# Minibinder design against a bacterial transcriptional regulator

The target is a bacterial transcriptional regulator, possibly a single domain of it.

Target sequence: MSLPADIAYRRDCLARHVLRHWRREEITEWLADPKHSEEYREDMRKRLNEQQKEIRRNERKPTAQQQV

Starting binder: PSKLEILKALNKSFWSTFKDVDSGEPSKKQLKKYMKIAEEFIEDAEDLVEELEEELEEEPEDEELKIAVLTGKDGLNYARNLIEDYEKELS

Folding the sequences together gives this model.
């Protein structure tokens, strides 16, 4: 079952926020909070992983000019 | 306080409110409350984000400025989406 586009969009915004401002322990506790459904937890874990990759890619830009 | 300090405070207040909104199903009363808070954030932060983004272009290595601008842009996008979504649900 696909998520409504509006909900997916907002979840991406939240994922970026928590990665920028929360410690790993806080993120882990937040994901494990029993008030969250299993589907919410799985979806947010996926989004956190994708946003983490984007942040790491942006931090690598200064070293992208190496020639082989 | 500087524009950067004002935006940082707005970002903190907004996300403290909205970190748990999508984890449940809010009542109609809560929807209206969240929409009002989102509207206030847009009114307060939109011009600040735009102006500080211009400053970031001149100082792209300023991490504090970069984070505040990115956080504010995500907050604006979140708030606009939430208002449009909830207006459909309340109509």
């Amino acid at each position: 079952m696909s998520l409504p586009a509006d909900i997916a969009y907002r979840r991406d915004c939240l994922a970026r926020h928590v990665l920028r401002h929360w410690r790993r322990e806080e993120i882990t506790e937040w994901l494990a909070d029993p008030k969250h459904s299993e589907e919410y937890r799985e979806d947010m874990r996926k989004r956190l992983n994708e946003q983490q990759k984007e942040i790491r890619r942006n931090e690598r830009k200064p070293t992208a000019q190496q020639q082989v | 306080p500087s524009k950067l300090e004002i935006l940082k405070a707005l970002n903190k207040s907004f996300w403290s409110t909205f970190k748990d909104v999508d984890s449940g199903e809010p009542s109609k009363k809560q929807l209206k409350k969240y929409m009002k808070i989102a509207e206030e954030f847009i009114e307060d932060a939109e011009d600040l984000v735009e102006e500080l983004e211009e400053e970031l272009e001149e100082e792209p290595e300023d991490e504090e400025l970069k984070i505040a601008v990115l956080t504010g842009k995500d907050g604006l996008n979140y708030a606009r989406n939430l208002i449009e979504d909830y207006e459909k649900e309340l109509s």

None of these binders has been made or tested, and every structure and effect on binding described here is a prediction.

## Acidic side chains facing the target's arginines

The first variant makes two swaps in the starting binder, D22H and D74Y. D22, in a loop, forms a salt bridge with the target's R10, while D74, on helix 3, pairs with the target's R16 and R20. Together the swaps are predicted to weaken binding greatly, and the binder can no longer be placed reliably on the target. Removing negative charge opposite these arginines is a plausible cause, though neither swap can be singled out.

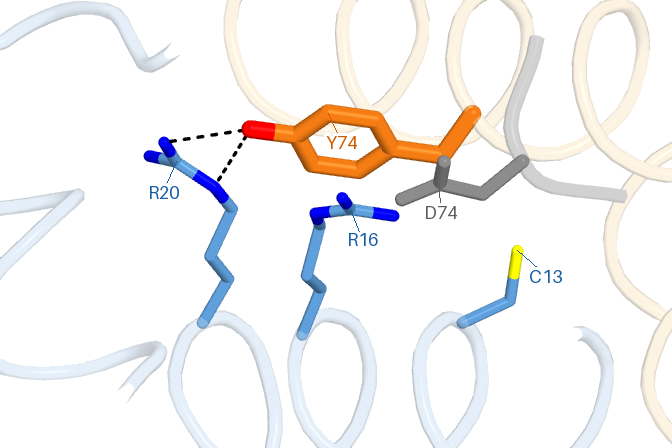
D74Y beside target C13, R16 and R20, with the old side chain in gray, the new one in orange and target residues in blue. In every panel, a dashed line is a polar contact in that particular model; the text goes by what most predictions agree on, which may be fewer bonds.

D22R, on its own, reverses the charge of the loop aspartate that pairs with the target's R10. This variant is a far poorer predicted binder, again with no dependable bound structure. An arginine here would face another arginine, so attraction probably turns into repulsion.

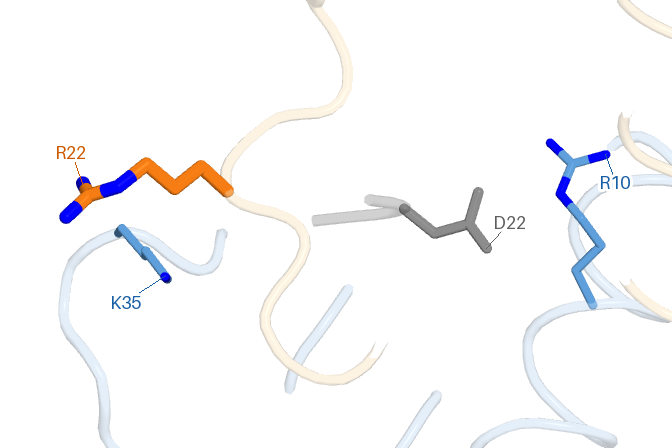
D22R laid onto the earlier design's pose, with target R10 and K35.

## Helix 3 and its partner residues on helix 1

L70S and L82K replace helix 3 leucines that rest against the target's R20 and R10, respectively. Predicted binding falls sharply, and the position of the binder becomes uncertain. Leucine can cover the hydrocarbon stem of an arginine, whereas serine offers little surface and lysine brings a like charge. Either change could be responsible.

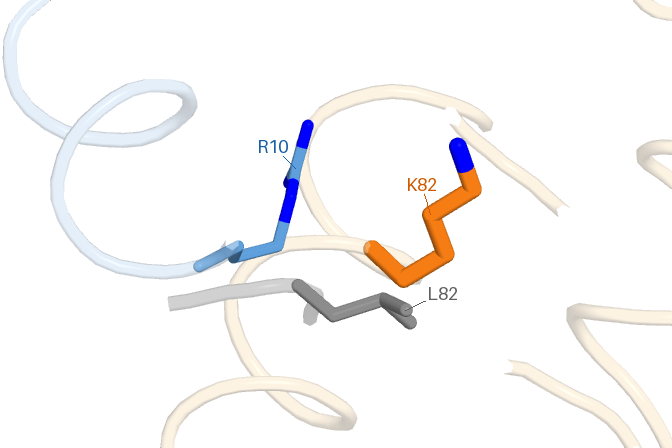
L82K next to target R10.

Near the end of helix 3, K88R changes a lysine that forms a salt bridge with the target's D6. The swap is predicted to strengthen binding, and the variant becomes the template, the design on which further swaps are made. R88 keeps the bridge, and the binder's D22 gains contact with the target's I7. Arginine's flat guanidinium group may engage the carboxylate more effectively than lysine's amine does.

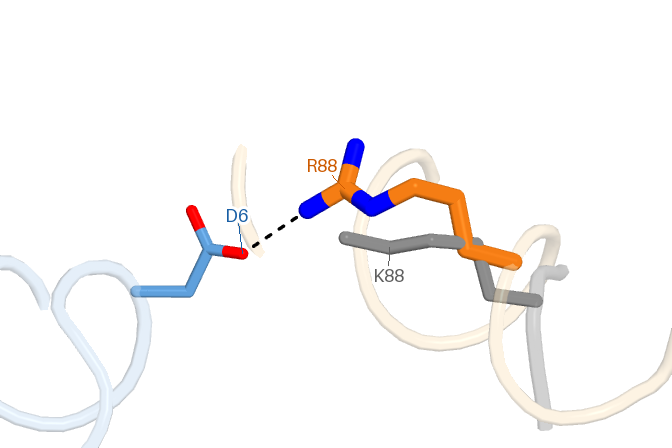
K88R with target D6.

W15G removes a large helix 1 side chain that lies across the target's C13, L14 and H17. Predicted binding is essentially unchanged, so the template keeps W15. The glycine only grazes target H17 and W22, and the binder's T71 loses its hydrogen bond to H21. However, binder N11 and F14 now reach H17, and K19 gains a backbone hydrogen bond to W30. These gains may offset the missing ring.

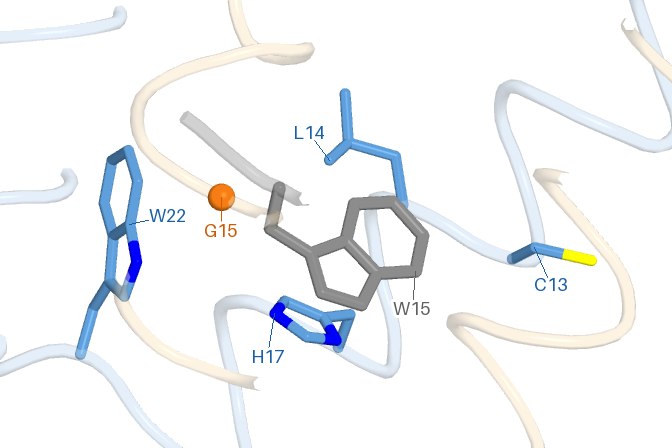
W15G among target C13, L14, H17 and W22.

The next variant combines D74S and Y86E on helix 3. D74 is bridged to the target's R16 and R20, and Y86 only brushes its R10. The result is a much poorer predicted binder. S74 makes glancing contact with target C13 and H17, E86 has no lasting partner, and binder W15, T71 and N77 lose packing against C13, H21 and Y9, respectively. The missing salt bridges are the likeliest explanation, but Y86E may contribute.

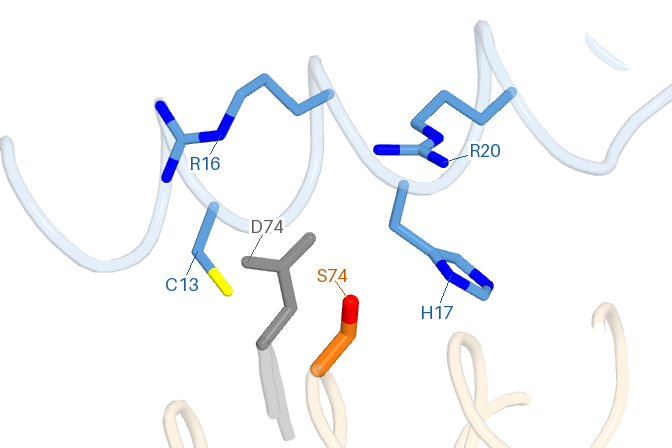
D74S with target C13, R16, H17 and R20.

W15F shrinks the ring that covers the target's C13, L14 and H17, and E89Q neutralizes a helix 3 residue with no regular target contact. The pair is predicted to strengthen binding, and both swaps enter the template. F15 still covers L14 and H17, Q89 remains free, and the binder's D20 gains contact with the target's H36. The smaller ring may fit more easily, or losing a negative charge near the target's D6 may help; the two effects cannot be separated.

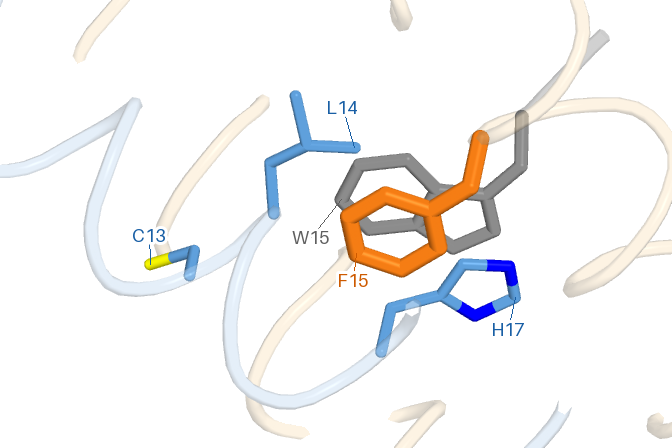
W15F against target C13, L14 and H17.

I67T and T71S sit one turn apart on helix 3, where I67 leans on the target's R20 and T71 hydrogen-bonds to its H21. This variant is a better predicted binder and takes over as the template. T67 now lies against H21, while S71 contacts H21 and hydrogen-bonds to both H17 and H21. The binder's D74 also meets the target's C13. Smaller hydroxyl-bearing side chains seem to let the helix settle against the histidines, although neither swap is tried alone.

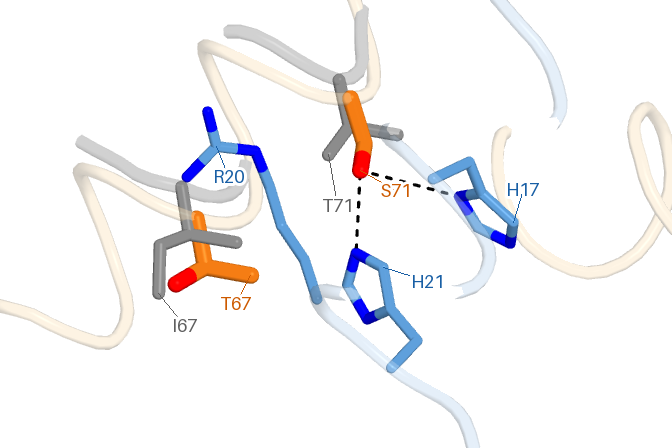
T71S and I67T with target H17, R20 and H21.

## The loop region and the far end of helix 3

S23E alters a loop serine that touches the target's Y40, and R88F replaces the arginine paired with its D6. The combination is predicted to weaken binding. E23 contacts target H36 and Y40 and hydrogen-bonds to H36 and the backbone of S37, and binder F15 reaches C13. But F88 finds no stable partner, and binder K19 loses its backbone bond to W30. The lost D6 salt bridge may outweigh the gains, which leaves the value of E23 itself open.

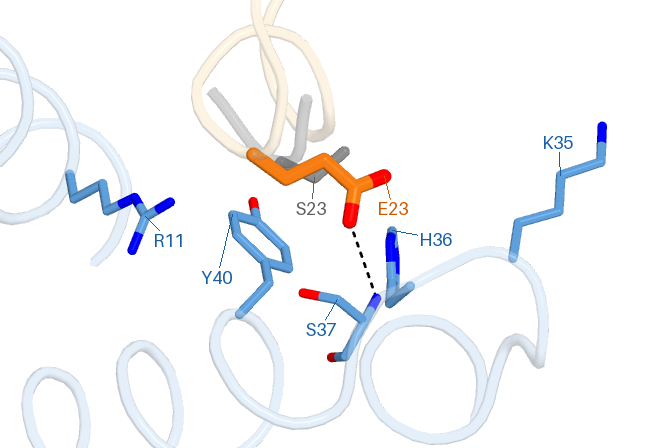
S23E with target R11, K35, H36, S37 and Y40.

L82Y and D85N both change helix 3 residues facing the target's R10. L82 rests on that arginine, and D85 forms a salt bridge with it while sitting close to the like-charged D6. Predicted binding is far weaker. Y82 still touches R10 and binder F15 gains contact with C13, but N85 only touches D6, and binder N81 loses its hydrogen bond to D6. The bridge to R10 may be worth more than relief from the nearby negative charge, though the bulkier tyrosine could also disturb the site.

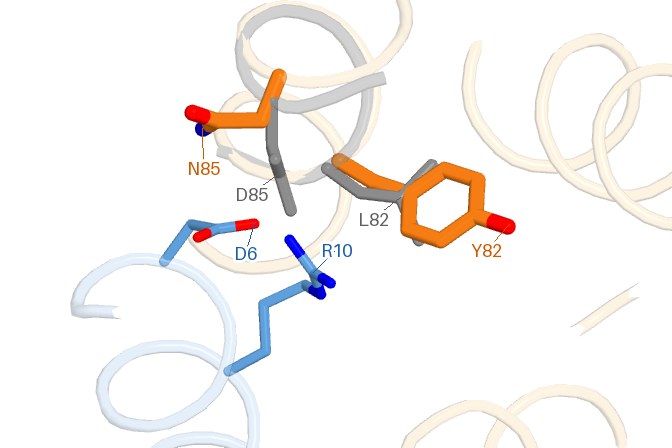
D85N and L82Y with target D6 and R10.

S23A takes the hydroxyl off the loop residue that touches the target's Y40. It makes little difference to predicted binding and is not carried forward. A23 keeps the Y40 contact, which suggests that the hydroxyl is dispensable. Elsewhere, binder K19 loses its backbone bond to W30 but also moves away from the like-charged K35, and S71 loses packing against H21.

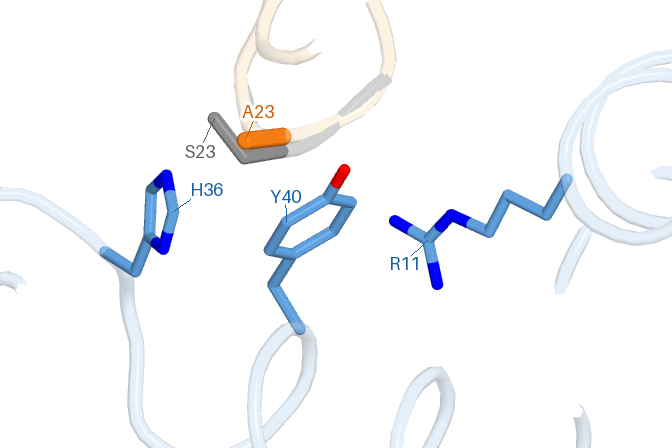
S23A near target R11, H36 and Y40.

K19P puts a proline into helix 1. The lysine lies along the target's W22 and W30 and makes backbone hydrogen bonds with W30 and Y40, although its charge is close to K35. The swap is predicted to weaken binding severely. P19 keeps some W30 contact and the Y40 bond, but loses W22 and the W30 bond. Binder D20 also loses its hydrogen bond to W30, while D22 and D74 lose packing against R10 and C13. Proline is short, rigid and has no backbone NH, so it probably both uncovers the tryptophans and distorts the approach to the loop.

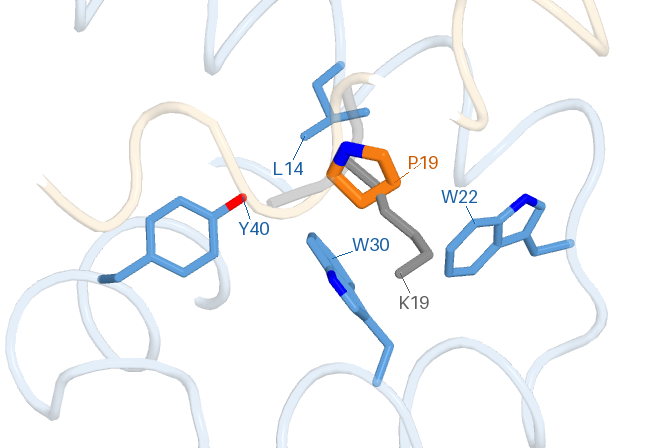
K19P with target L14, W22, W30 and Y40.

## Around the target's N-terminus and R10

N77G removes a helix 3 side chain that sits against the target's Y9. The variant is a better predicted binder, and G77 joins the template. The glycine hardly reaches Y9, and binder D22 loses packing against I7 and R10, but F15 gains contact with C13 and D85 now touches and hydrogen-bonds to S2. Glycine usually destabilizes a helix, so the benefit may come from clearing space for helix 3 to sit better against the target's N-terminal region.

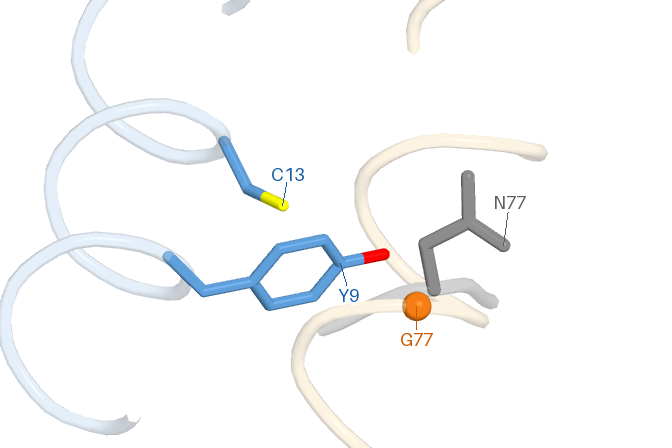
N77G beside target Y9 and C13.

K12S changes a helix 1 residue with no consistent target contact. It comes with N81S, which shortens a helix 3 asparagine that touches the target's D6, Y9 and R10 and hydrogen-bonds to D6 and R10. Together they are predicted to weaken binding. S12 stays clear of the target, and S81 keeps Y9 and R10 but no longer reaches D6. Binder D85 also lets go of S2, and Q89 loses a hydrogen bond that it makes to the backbone of M1 in the template. Serine is probably too short to link D6 and R10, though K12S cannot be excluded as a cause.

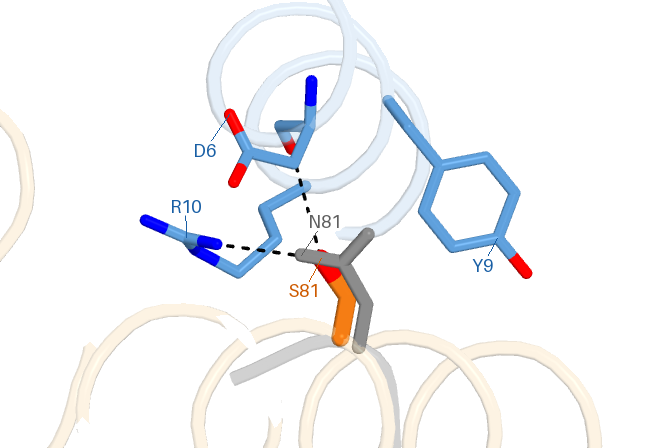
N81S with target D6, Y9 and R10.

D22E lengthens the loop aspartate, which has a salt bridge to the target's R10 and a backbone hydrogen bond to its R11. This is a poorer predicted binder. E22 keeps both interactions and adds packing against R10, R11 and Y40, yet binder D85 loses S2 and Q89 loses its bond to M1. The local contacts do not explain the result; the longer side chain may nudge the binder enough to loosen the end of helix 3.

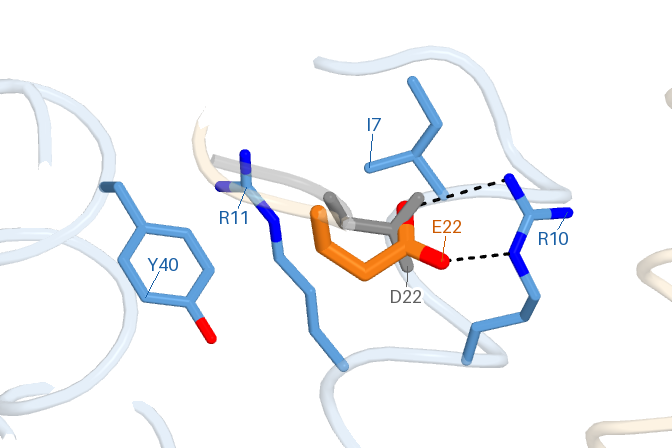
D22E with target I7, R10, R11 and Y40.

N81Q adds a methylene to the asparagine that hydrogen-bonds to the target's D6 and R10 and touches Y9. Predicted binding weakens. Q81 still touches the same residues but forms neither hydrogen bond, and the binder again loses the links from D85 to S2 and from Q89 to M1. Taken with N81S, this suggests that asparagine has just the length needed to hold an amide between D6 and R10.

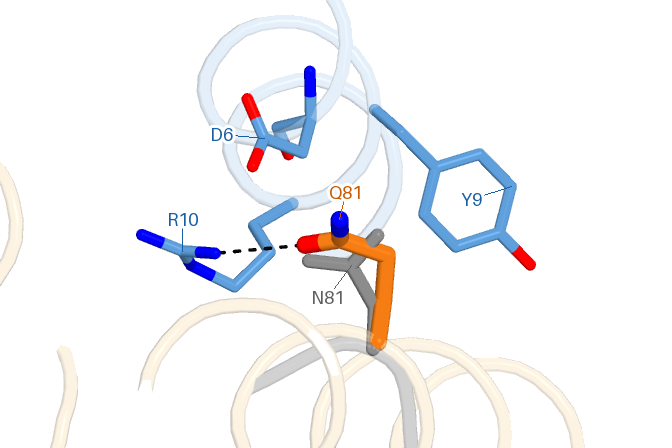
N81Q with target D6, Y9 and R10.

Another variant pairs D22E with Q89N. D22 engages the target's R10 and R11, while Q89 touches M1 and hydrogen-bonds to its backbone and to S2. The pair is predicted to weaken binding. E22 retains the salt bridge and backbone bond and presses against both arginines, but N89 makes no lasting contact and binder D85 loses S2. Asparagine may be too short to reach the N-terminus, but D22E is unfavorable by itself, so the cost of Q89N is unclear.

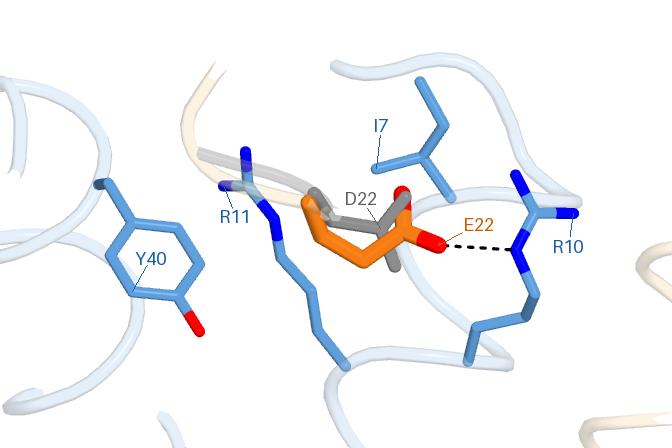
D22E in the Q89N-containing variant, with target I7, R10, R11 and Y40.

Y78F and D85L each strip a polar group from helix 3. Y78 lies against the target's R10 and C13, and D85 bridges to R10, hydrogen-bonds to S2 and touches D6. The variant is a far poorer predicted binder, with no trustworthy bound arrangement. Leucine can make neither of the aspartate's polar interactions, which fits the earlier result with D85N. Both variants carry a second swap, however, and the tyrosine hydroxyl may matter too.

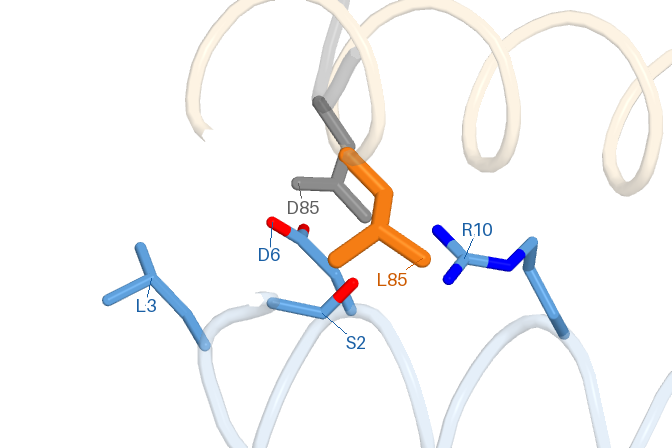
D85L laid onto the earlier design's pose, with target S2, L3, D6 and R10.

## Helix 2

Q30E adds a negative charge at a helix 2 position that has no persistent contact with the target. Predicted binding stays about the same, and the template keeps Q30. E30 does not engage the target either, so the charge is probably too remote to matter.

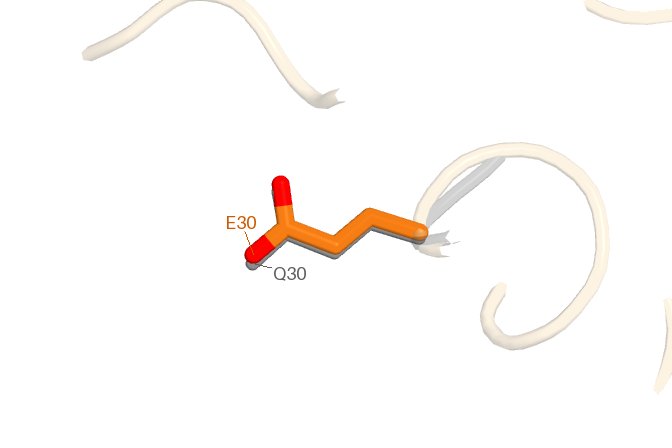
Q30E, with no target residue close enough to be drawn.

## What the target wants from a binder

The best design carries W15F, I67T, T71S, N77G, K88R and E89Q. It is a far better predicted binder than the starting design, and its interface is modelled with confidence.

Best design: PSKLEILKALNKSFFSTFKDVDSGEPSKKQLKKYMKIAEEFIEDAEDLVEELEEELEEEPEDEELKTAVLSGKDGLGYARNLIEDYERQLS

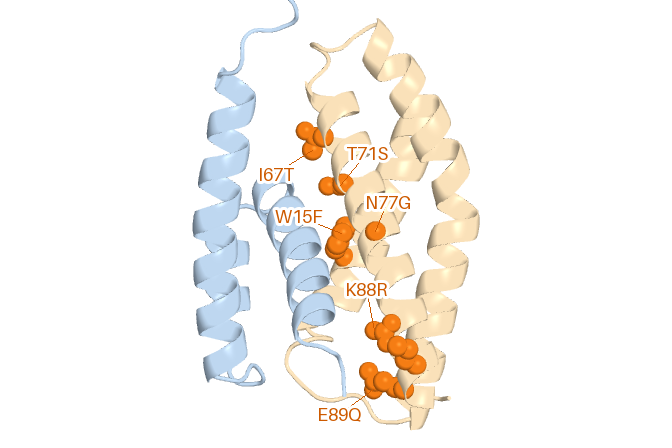
The whole final complex, with the target in pale blue, the binder in pale orange and side chains that differ from the start as orange spheres.

The predictions favor a binder that meets the target's arginines with well-placed acids: D22 and D85 at R10, and D74 at R16. The evidence is most direct at binder position 22, where reversing the charge is very costly and even glutamate does worse than aspartate. Binder Y78, L82 and L70 supply packing around R10 and R20, although they are changed only in paired swaps.

At the target's D6, the predictions favor asparagine at binder position 81 and arginine at 88, with D85 and Q89 reaching on to S2 and M1. Small side chains suit the earlier part of helix 3: T67 and S71 by the target's histidines, and G77 opposite Y9. On helix 1, F15 covers the target's C13, L14 and H17, though a large ring there appears optional. Binder K19 lies along W22 and W30, and D20 pairs with K35. Positions 23 and 30 tolerate the mild single swaps tried.

The changes to avoid, by these predictions, are removing or reversing the acids that face arginines, putting proline at position 19, and altering side-chain length at 22 or 81. Extra contacts at one position do not by themselves make a better predicted binder, especially when others are lost across the interface.